# Reading a nanobody interface on an HxlR-type protein

The starting design is a nanobody of 119 residues, modelled against an HTH hxlR-type domain-containing protein from Lactobacillaceae. All structures here are computed, as is every gain or loss in binding, and none has been checked by experiment.

The target sequence: MIENKKALSETNVITALSTLKGKWIIPILIQICAGNIHFGTLLRSVPNINPRSLAHSLKFLENEGVLQKEDCHTIPPKFAYHLTPKGNALKPILHALDDWTNDYH

The starting nanobody: EVQLVESGGGLVQPGGSLRLSCAASGRTSGIVRMGWFRQAPGQEREFVALIILSDGPTDYSDSAKGRFTISRDNAKNTVYLQMNSLKPEDTGVYFCAAYDDNGEEPDYWGQGTQVTVSS

Here is the predicted structure of the unmutated complex.
């Protein structure tokens, strides 16, 4: 039995890459997966990021539907950033890219 | 509306110290970060330091690291900038800034306080 392979959509693949291409996007996603979900802890945990770049990247990921911001209801205010279902679906994709790089250099 | 009032500027010799204060008043319950910027004549405003008010993480410009310390007193809605080992290059107007969201740019600015480092 021969399985029919679906043709790749150039538009879809380029769109996915454009979501991930920012200098800070993958580093931020890695830290959120590790439990660093607040602005302050992200600022400490993502090497060499500054607050303006962090703010820009978090807004971008929120606008892309990858992250959702939650009000923690504190004074002063504190927000938590969580992966959405769309964001969680990126995890196996990132693992596949990591595996491919590891396997083929 | 949030109002920011700076104090503590002045004239100091190279190697000296100053402590700046910024008191926030008005609708301050939404402020997430506060910080300091400075501006020398003919130059753009440049970042100096900031502090995340809820849990205390800080960030500094390269020129401020090791010499300046930002701190907060949340009960007084006040942040401080301790400036040590001052150099003539630190001369300028120092502006307090506040952020009412995790945005890229400050939402509120103070009027500025002059710092002059000169022999």
């Amino acid at each position: 039995m021969i399985e029919n392979k679906k043709a790749l959509s150039e538009t879809n693949v380029i769109t996915a890459l454009s979501t991930l291409k920012g200098k800070w996007i993958i580093p931020i996603l890695i830290q959120i997966c590790a439990g660093n979900i607040h602005f302050g802890t992200l600022l400490r945990s993502v090497p060499n990021i500054n607050p303006r770049s962090l703010a820009h990247s978090l807004k971008f990921l929120e606008n892309e539907g990858v992250l959702q911001k939650e009000d923690c209801h504190t004074i002063p205010p504190k927000f938590a950033y969580h992966l959405t279902p769309k964001g969680n679906a990126l995890k196996p994709i990132l693992h596949a890219l990591d595996d491919w790089t590891n396997d083929y250099h | 509306e949030v109002q920011l009032v700076e104090s503590g500027g002045g004239l100091v010799q190279p190697g000296g110290s100053l402590r700046l204060s910024c008191a926030a008043s008005g609708r301050t319950s939404g402020i997430v970060r506060m910080g300091w910027f400075r501006q020398a004549p003919g130059q753009e405003r440049e970042f100096v330091a900031l502090i995340i008010l809820s849990d205390g993480p800080t960030d500094y410009s390269d020129s401020a690291k090791g010499r300046f310390t930002i701190s907060r007193d949340n009960a007084k809605n006040t942040v401080y900038l301790q400036m040590n080992s001052l150099k003539p290059e630190d001369t300028g107007v120092y502006f307090c800034a506040a952020y009412d969201d995790n945005g890229e740019e400050p939402d509120y600015w103070g009027q500025g306080t002059q710092v002059t480092v000169s022999s």

Residues are numbered sequentially along each chain, without an antibody numbering scheme.

The nanobody sits across helices, strands and a loop of the target. Its R33, I52 and N102 gather around the target's F39, while L50 and D59 rest on P51, and P57 lies against G40 and R44. The target's loop at P76, P77 and K78 meets the binder's V32, L53, S54 and framework residue N74. CDR3 supplies the polar links: D101 forms a salt bridge with the target's K69 and E105 with R52, while N102 hydrogen-bonds to Y81 and E104 to H56.

Each variant carries mutations in the nanobody and is compared with the baseline, the best design up to that point.

## 1. What do D59→L and E104→K do?

Predicted binding is far weaker, and the variant cannot be placed reliably on the target. In the baseline, D59 of CDR2 rests on the target's P51, and E104 of CDR3 lies against R52, A55 and H56. Lysine would bring a positive charge close to that arginine, a plausible penalty, though the leucine may contribute too.

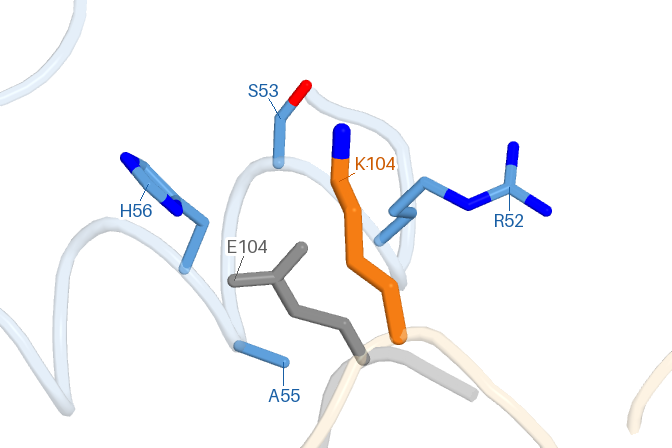
E104→K laid onto the earlier design's pose near the target's R52, S53, A55 and H56, with the old side chain gray, the new one orange and the target's residues blue. Here and below, any dashes link polar atoms that lie close in one sampled model; the description keeps to bonds found in a majority of the models.

## 2. How does the design take S54→F with D101→W?

It is predicted to bind much worse, and no convincing pose emerges. The small S54 of CDR2 sits against the target's P76 and K78, and D101 of CDR3 pairs with K69. Large rings may crowd either spot, and tryptophan cannot make that salt bridge.

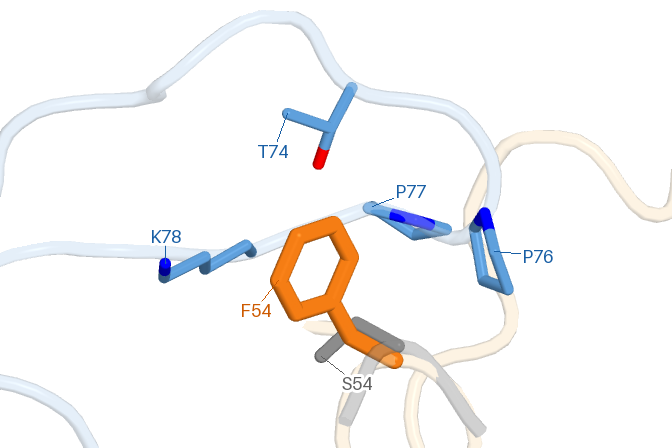
S54→F beside the target's T74, P76, P77 and K78.

## 3. What happens with G30→N and G103→N?

Predicted binding is stronger, and this variant becomes the baseline. Position 30 in CDR1 only grazes the target's P77, before and after. Position 103 in CDR3 brushes A55 and, as asparagine, K59 as well. Such faint contacts explain little. Replacing flexible glycines may steady the loops, but neither mutation can be credited separately.

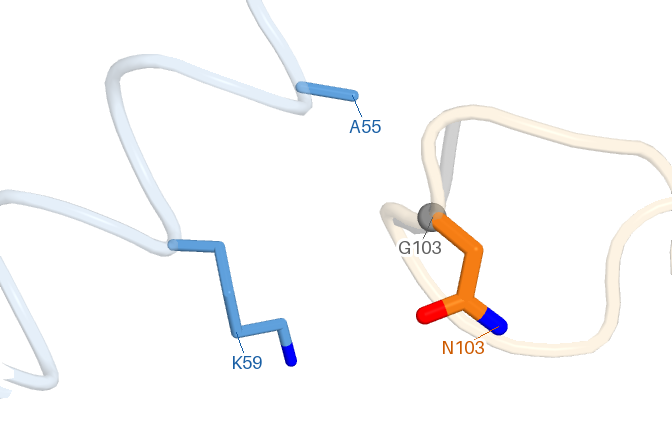
G103→N near the target's A55 and K59.

## 4. What is the effect of R33→L?

This single mutation is predicted to be very harmful, leaving no dependable pose. R33 in CDR1 lies against the target's F39. Leucine might seem a natural partner for a phenyl ring, but it is shorter than arginine and has no flat group to lay on the ring, so reach or shape may be what is missing.

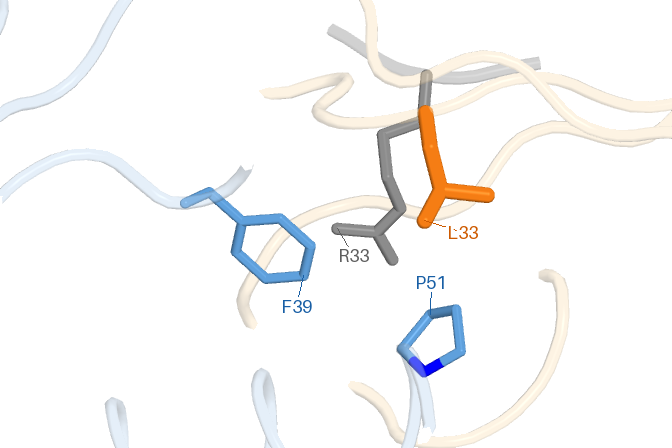
R33→L with the target's F39 and P51.

## 5. Where do P57→T and N102→E lead?

The pair is predicted to bind better, and both mutations are carried forward. In CDR2, proline touched the target's G40 and R44; threonine stays against R44 and hydrogen-bonds to it, while the binder's nearby D55 gains a salt bridge to the same arginine. In CDR3, E102 gives up the asparagine's hydrogen bond to the target's Y81 but reaches F79 as well as F39. The new polar links to R44 are a likely source of the gain, though the two mutations are not separated.

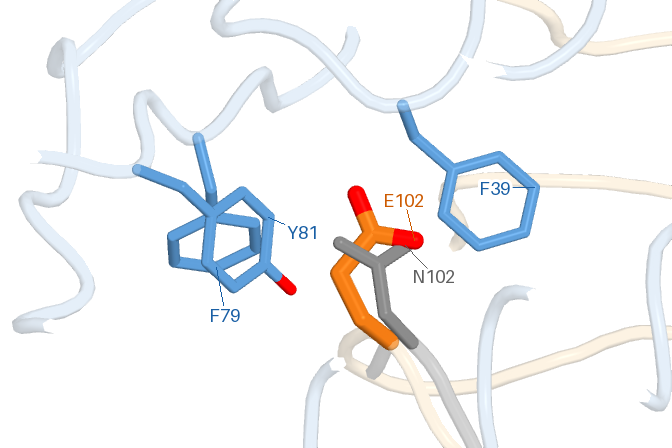
N102→E among the target's F39, F79 and Y81.

## 6. What comes of I52→D and E104→D?

Predicted binding falls sharply, and the pose becomes uncertain. The binder's I52 in CDR2 covers the target's F39, where aspartate would put a charge against a nonpolar ring. At 104, aspartate keeps the charge but is one carbon shorter, perhaps too short for the hydrogen bond to the target's H56.

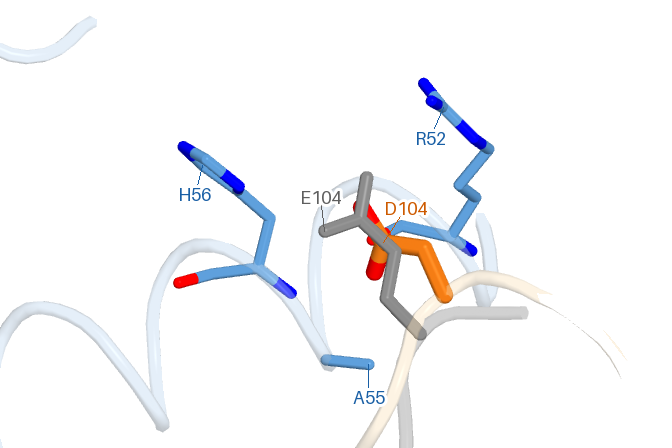
E104→D laid onto the earlier design's pose, with the target's R52, A55 and H56.

## 7. And if E104→D is paired with D55→G?

Again the variant is predicted to bind far worse, with no trustworthy placement. Glycine removes the side chain that joins the binder's D55 to the target's R44, while the acid facing H56 is shortened. Either loss could account for the result.

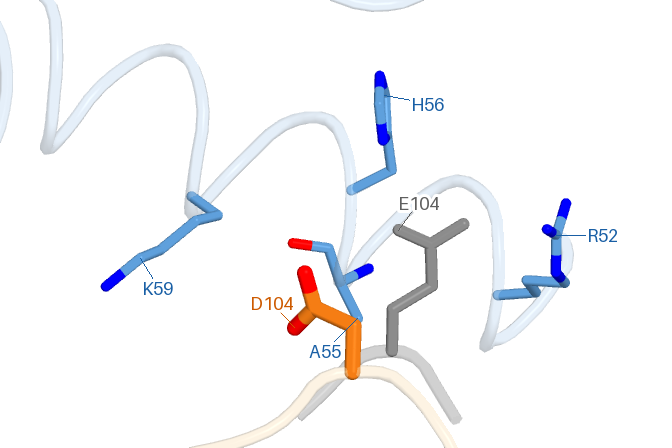
E104→D laid onto the earlier design's pose, with the target's R52, A55, H56 and K59.

## 8. How do L53→V and E105→V fare?

Together they are predicted to be very harmful. Valine at 53 in CDR2 still rests on the target's P76, although the binder's N74 loses its contact there. In CDR3, the salt bridge from E105 to the target's R52 gives way to a glancing touch. That lost charge pair is the most evident suspect.

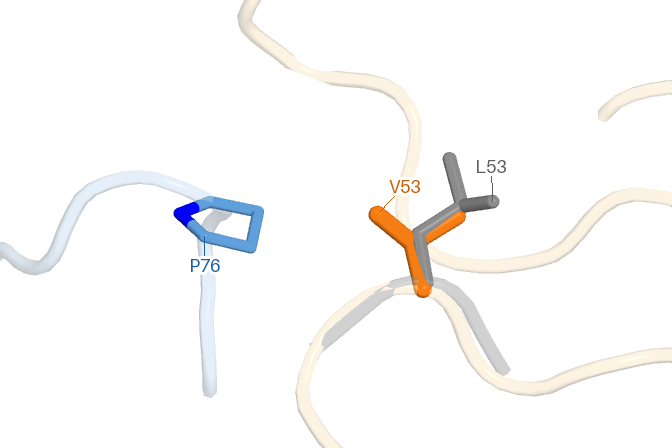
L53→V against the target's P76.

## 9. What follows from I31→M and E104→N?

Predicted binding is much weaker. Position 31 in CDR1 stays peripheral, skimming the target's P77 and now P76. Asparagine at 104, shorter and neutral, loses the hydrogen bond to H56 and hardly meets the target's helix. The binder's N74 also leaves P76, and a new hydrogen bond from E102 to the target's Y81 does not appear to compensate.

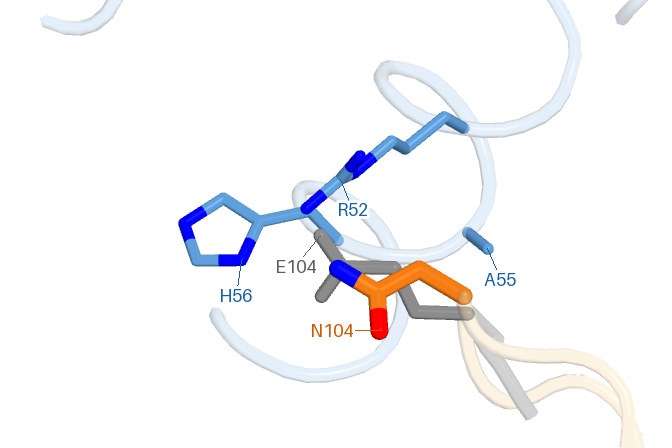
E104→N facing the target's R52, A55 and H56.

## 10. What about D101→I with E104→W?

This variant is predicted to bind worse. Isoleucine lies against the target's K69 and F79 but forms no salt bridge, and tryptophan spreads over R52, A55, H56 and K59 without the hydrogen bond. The binder's E102 leaves F39 and F79 to pair with the target's K59 and K69. Broader packing and new charge pairs apparently fall short of replacing the earlier arrangement.

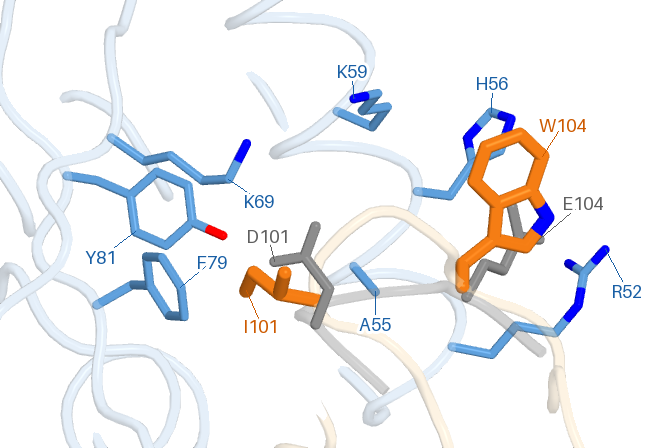
E104→W and D101→I with the target's R52, A55, H56, K59, K69, F79 and Y81.

## 11. What changes with D101→G and E104→D?

The predicted loss of binding is large. Glycine at 101 drops the salt bridge to the target's K69 and keeps no lasting contact. Aspartate at 104 only grazes R52, A55 and H56, with no hydrogen bond. This supports the idea that an acid at 104 needs glutamate's length, although two polar links disappear together here.

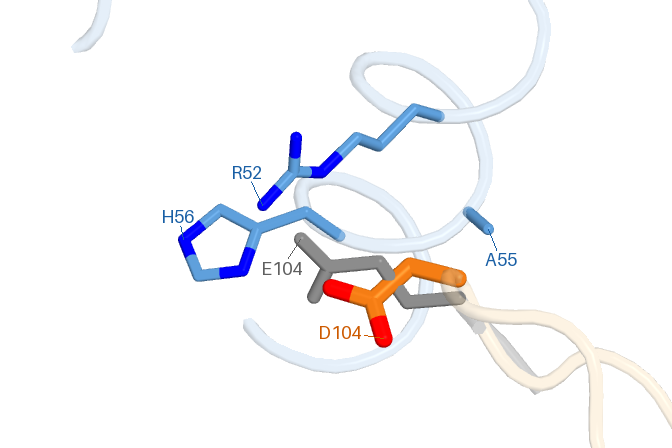
E104→D opposite the target's R52, A55 and H56.

## 12. How does N30→F combine with E102→D?

The combination is predicted to be harmless but no real help, so the baseline stays. Phenylalanine at 30 brushes the target's P77, as asparagine did. Aspartate at 102 keeps F39 and exchanges F79 for packing and a hydrogen bond with Y81. Elsewhere, the binder's T57 gains the target's L43, while V32 loses F79 and N74 loses P76. These exchanges seem roughly to cancel.

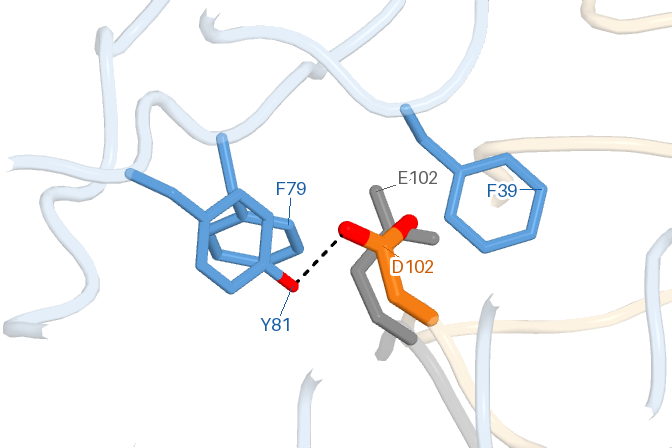
E102→D among the target's F39, F79 and Y81.

## 13. What results from L53→R and T57→A?

Predicted binding is weaker. Arginine at 53 rests on the target's P76 as leucine did. Alanine at 57 lies against G40 and R44 but has no hydroxyl for the hydrogen bond to R44. This fits a useful role for threonine, though the added charge at 53 could also carry a cost.

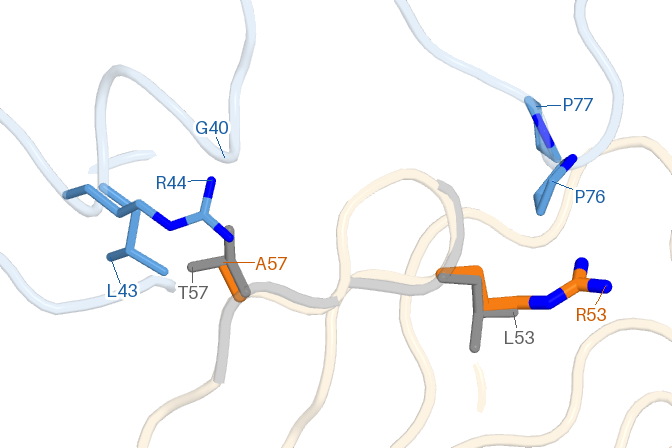
T57→A and L53→R with the target's G40, L43, R44, P76 and P77.

## 14. What do I52→V and D59→N bring?

The design is predicted to bind far worse, and its position on the target is no longer clear. Both mutations look mild: valine trims one carbon from the side chain on the target's F39, and asparagine neutralizes the one on P51. At least one of these CDR2 positions seems to have exacting requirements.

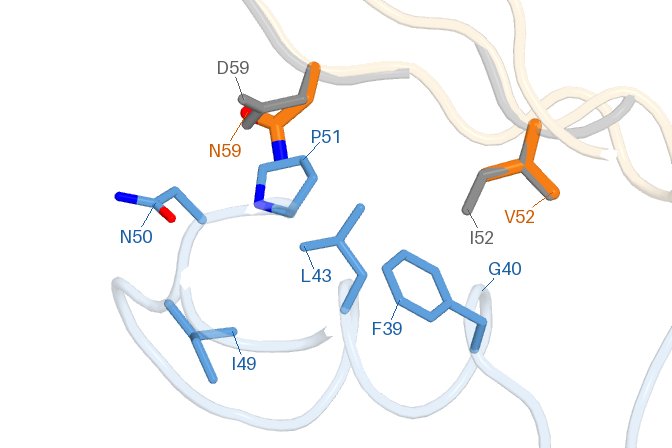
D59→N and I52→V laid onto the earlier design's pose, with the target's F39, G40, L43, I49, N50 and P51.

## 15. How does the interface respond to L50→F and T57→D?

Predicted binding drops steeply, without a credible pose. In CDR2, L50 rests on the target's P51 and T57 hydrogen-bonds to R44. Aspartate could in principle pair with that arginine, but it would sit near the binder's D55, which already does. Repulsion between the acids or crowding by phenylalanine is possible, and the cause stays unresolved.

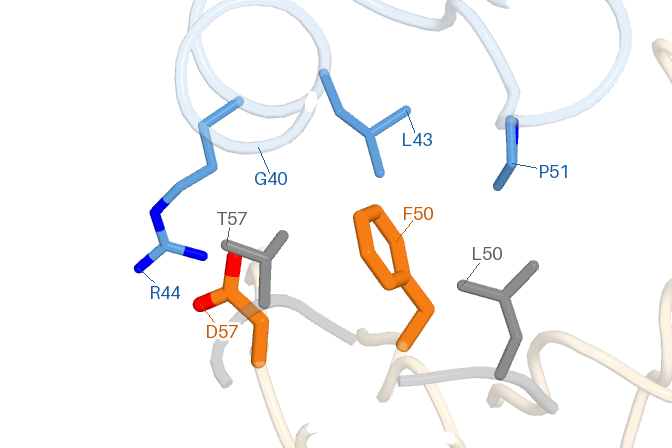
T57→D and L50→F with the target's G40, L43, R44 and P51.

## 16. What does I52→L do on its own?

It is predicted to be very harmful. Leucine still lies against the target's F39, and the binder's E102 gains packing and a hydrogen bond with Y81, while V32 loses F79 and N74 loses P76. These shifts do not readily explain so large a drop. Since leucine and isoleucine differ only in branching, the exact shape at 52 probably matters.

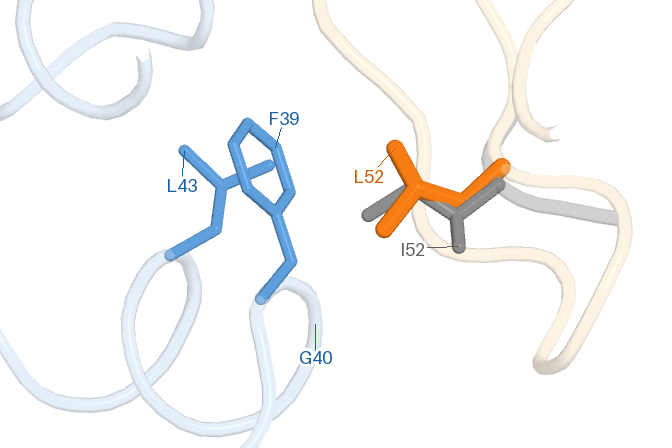
I52→L beside the target's F39, G40 and L43.

## 17. What is the effect of R33→F?

Predicted binding is stronger, and F33 joins the baseline. Like arginine, phenylalanine lies against the target's F39. The binder's E102 gains a hydrogen bond to Y81 and E104 settles against A55, while V32, S54 and N74 lose contacts with the target's F79, K78 and P76, respectively.

Position 33 evidently needs no positive charge. Given the result with leucine on an earlier baseline, hydrophobicity alone seems insufficient too. Arginine and phenylalanine both offer a flat group, which may be what suits F39.

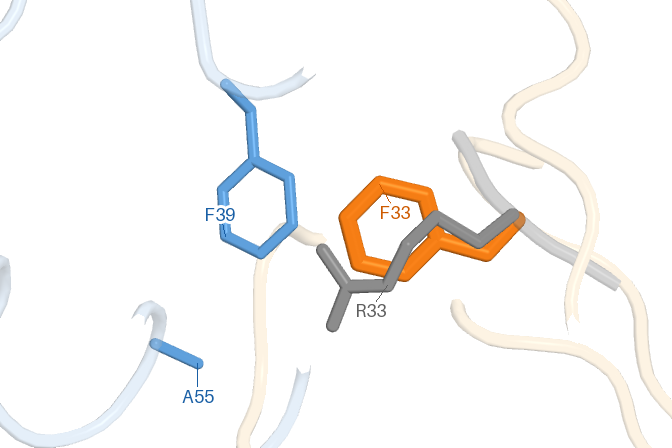
R33→F with the target's F39 and A55.

## 18. How do S54→D and E104→T turn out?

The variant is predicted to bind much worse. Aspartate at 54 moves from the target's P76 to K78 without forming a salt bridge. Threonine at 104 keeps contact with R52, A55 and H56 but loses the charge and the hydrogen bond to H56. Touching the same residues seems not to be enough, though the mutation at 54 may share the blame.

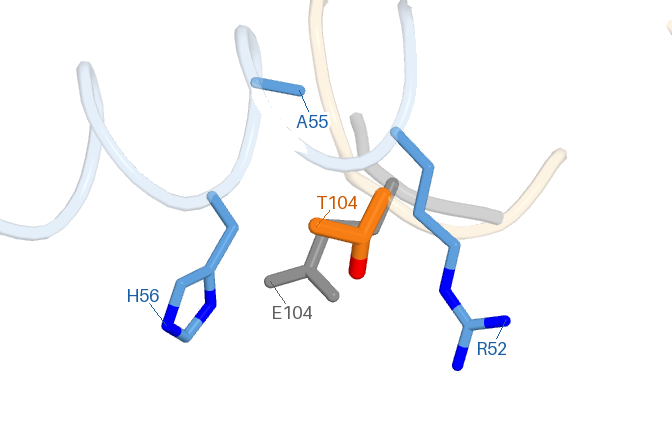
E104→T against the target's R52, A55 and H56.

## 19. What happens with D59→Y and E105→Y?

Predicted binding is far weaker, and no reliable pose is found. The binder's D59 sits on the target's P51, and E105 forms a salt bridge with the adjacent R52. Two tyrosines remove both charges and add bulk at one end of that helix, so crowding and the lost bridge are both plausible causes.

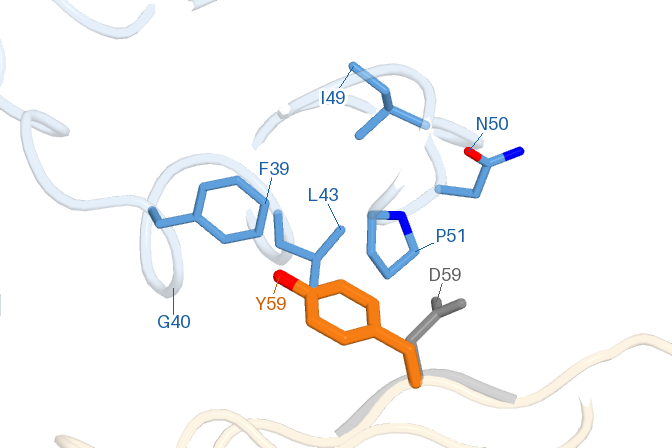
D59→Y laid onto the earlier design's pose, with the target's F39, G40, L43, I49, N50 and P51.

## What does this target want?

The best design carries G30→N, R33→F, P57→T, N102→E and G103→N. It is predicted to bind far better than the start, and its interface is modelled with confidence.

Its sequence: EVQLVESGGGLVQPGGSLRLSCAASGRTSNIVFMGWFRQAPGQEREFVALIILSDGTTDYSDSAKGRFTISRDNAKNTVYLQMNSLKPEDTGVYFCAAYDDENEEPDYWGQGTQVTVSS

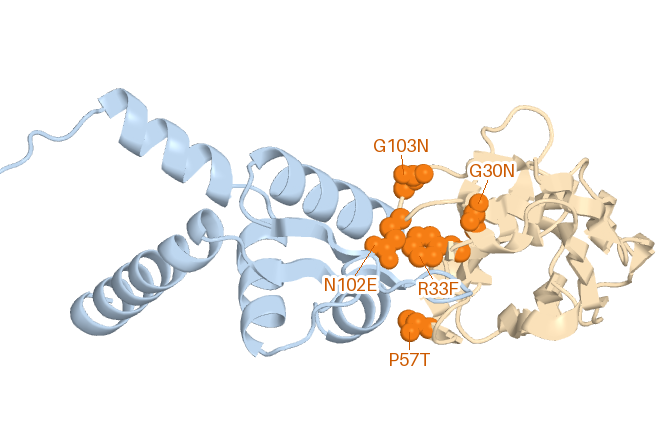
The whole final complex, with the target pale blue, the binder pale orange and the side chains that differ from the start as orange spheres.

Around the target's F39, the predictions favor a carefully shaped nonpolar contact: phenylalanine at the binder's position 33 and isoleucine at 52. These preferences are the best supported, because single mutations test them. Glutamate at 102 completes the patch, lying on F39 and F79 and hydrogen-bonding to Y81, and aspartate appears tolerable there.

Around that patch, they favor acids facing the target's basic and polar side chains: D55 for R44, D101 for K69, E105 for R52 and E104 for H56, with the hydroxyl of T57 also engaging R44. Every variant that replaces one of these residues is predicted to bind worse, although each carries a second mutation.

The binder's L50 and D59 on the target's P51 are best kept, as are L53 and S54 on P76, again on evidence from paired mutations. S29 and V32 add contacts with the target's I75 and P77. The asparagines at 30 and 103 are favored as a pair despite making little contact, and position 30 appears permissive.

The predictions argue against leucine at 33 or 52, against shortening or neutralizing E104, and against exchanging the salt bridges for bulk. On this surface, even a substitution that looks conservative can carry a large predicted cost.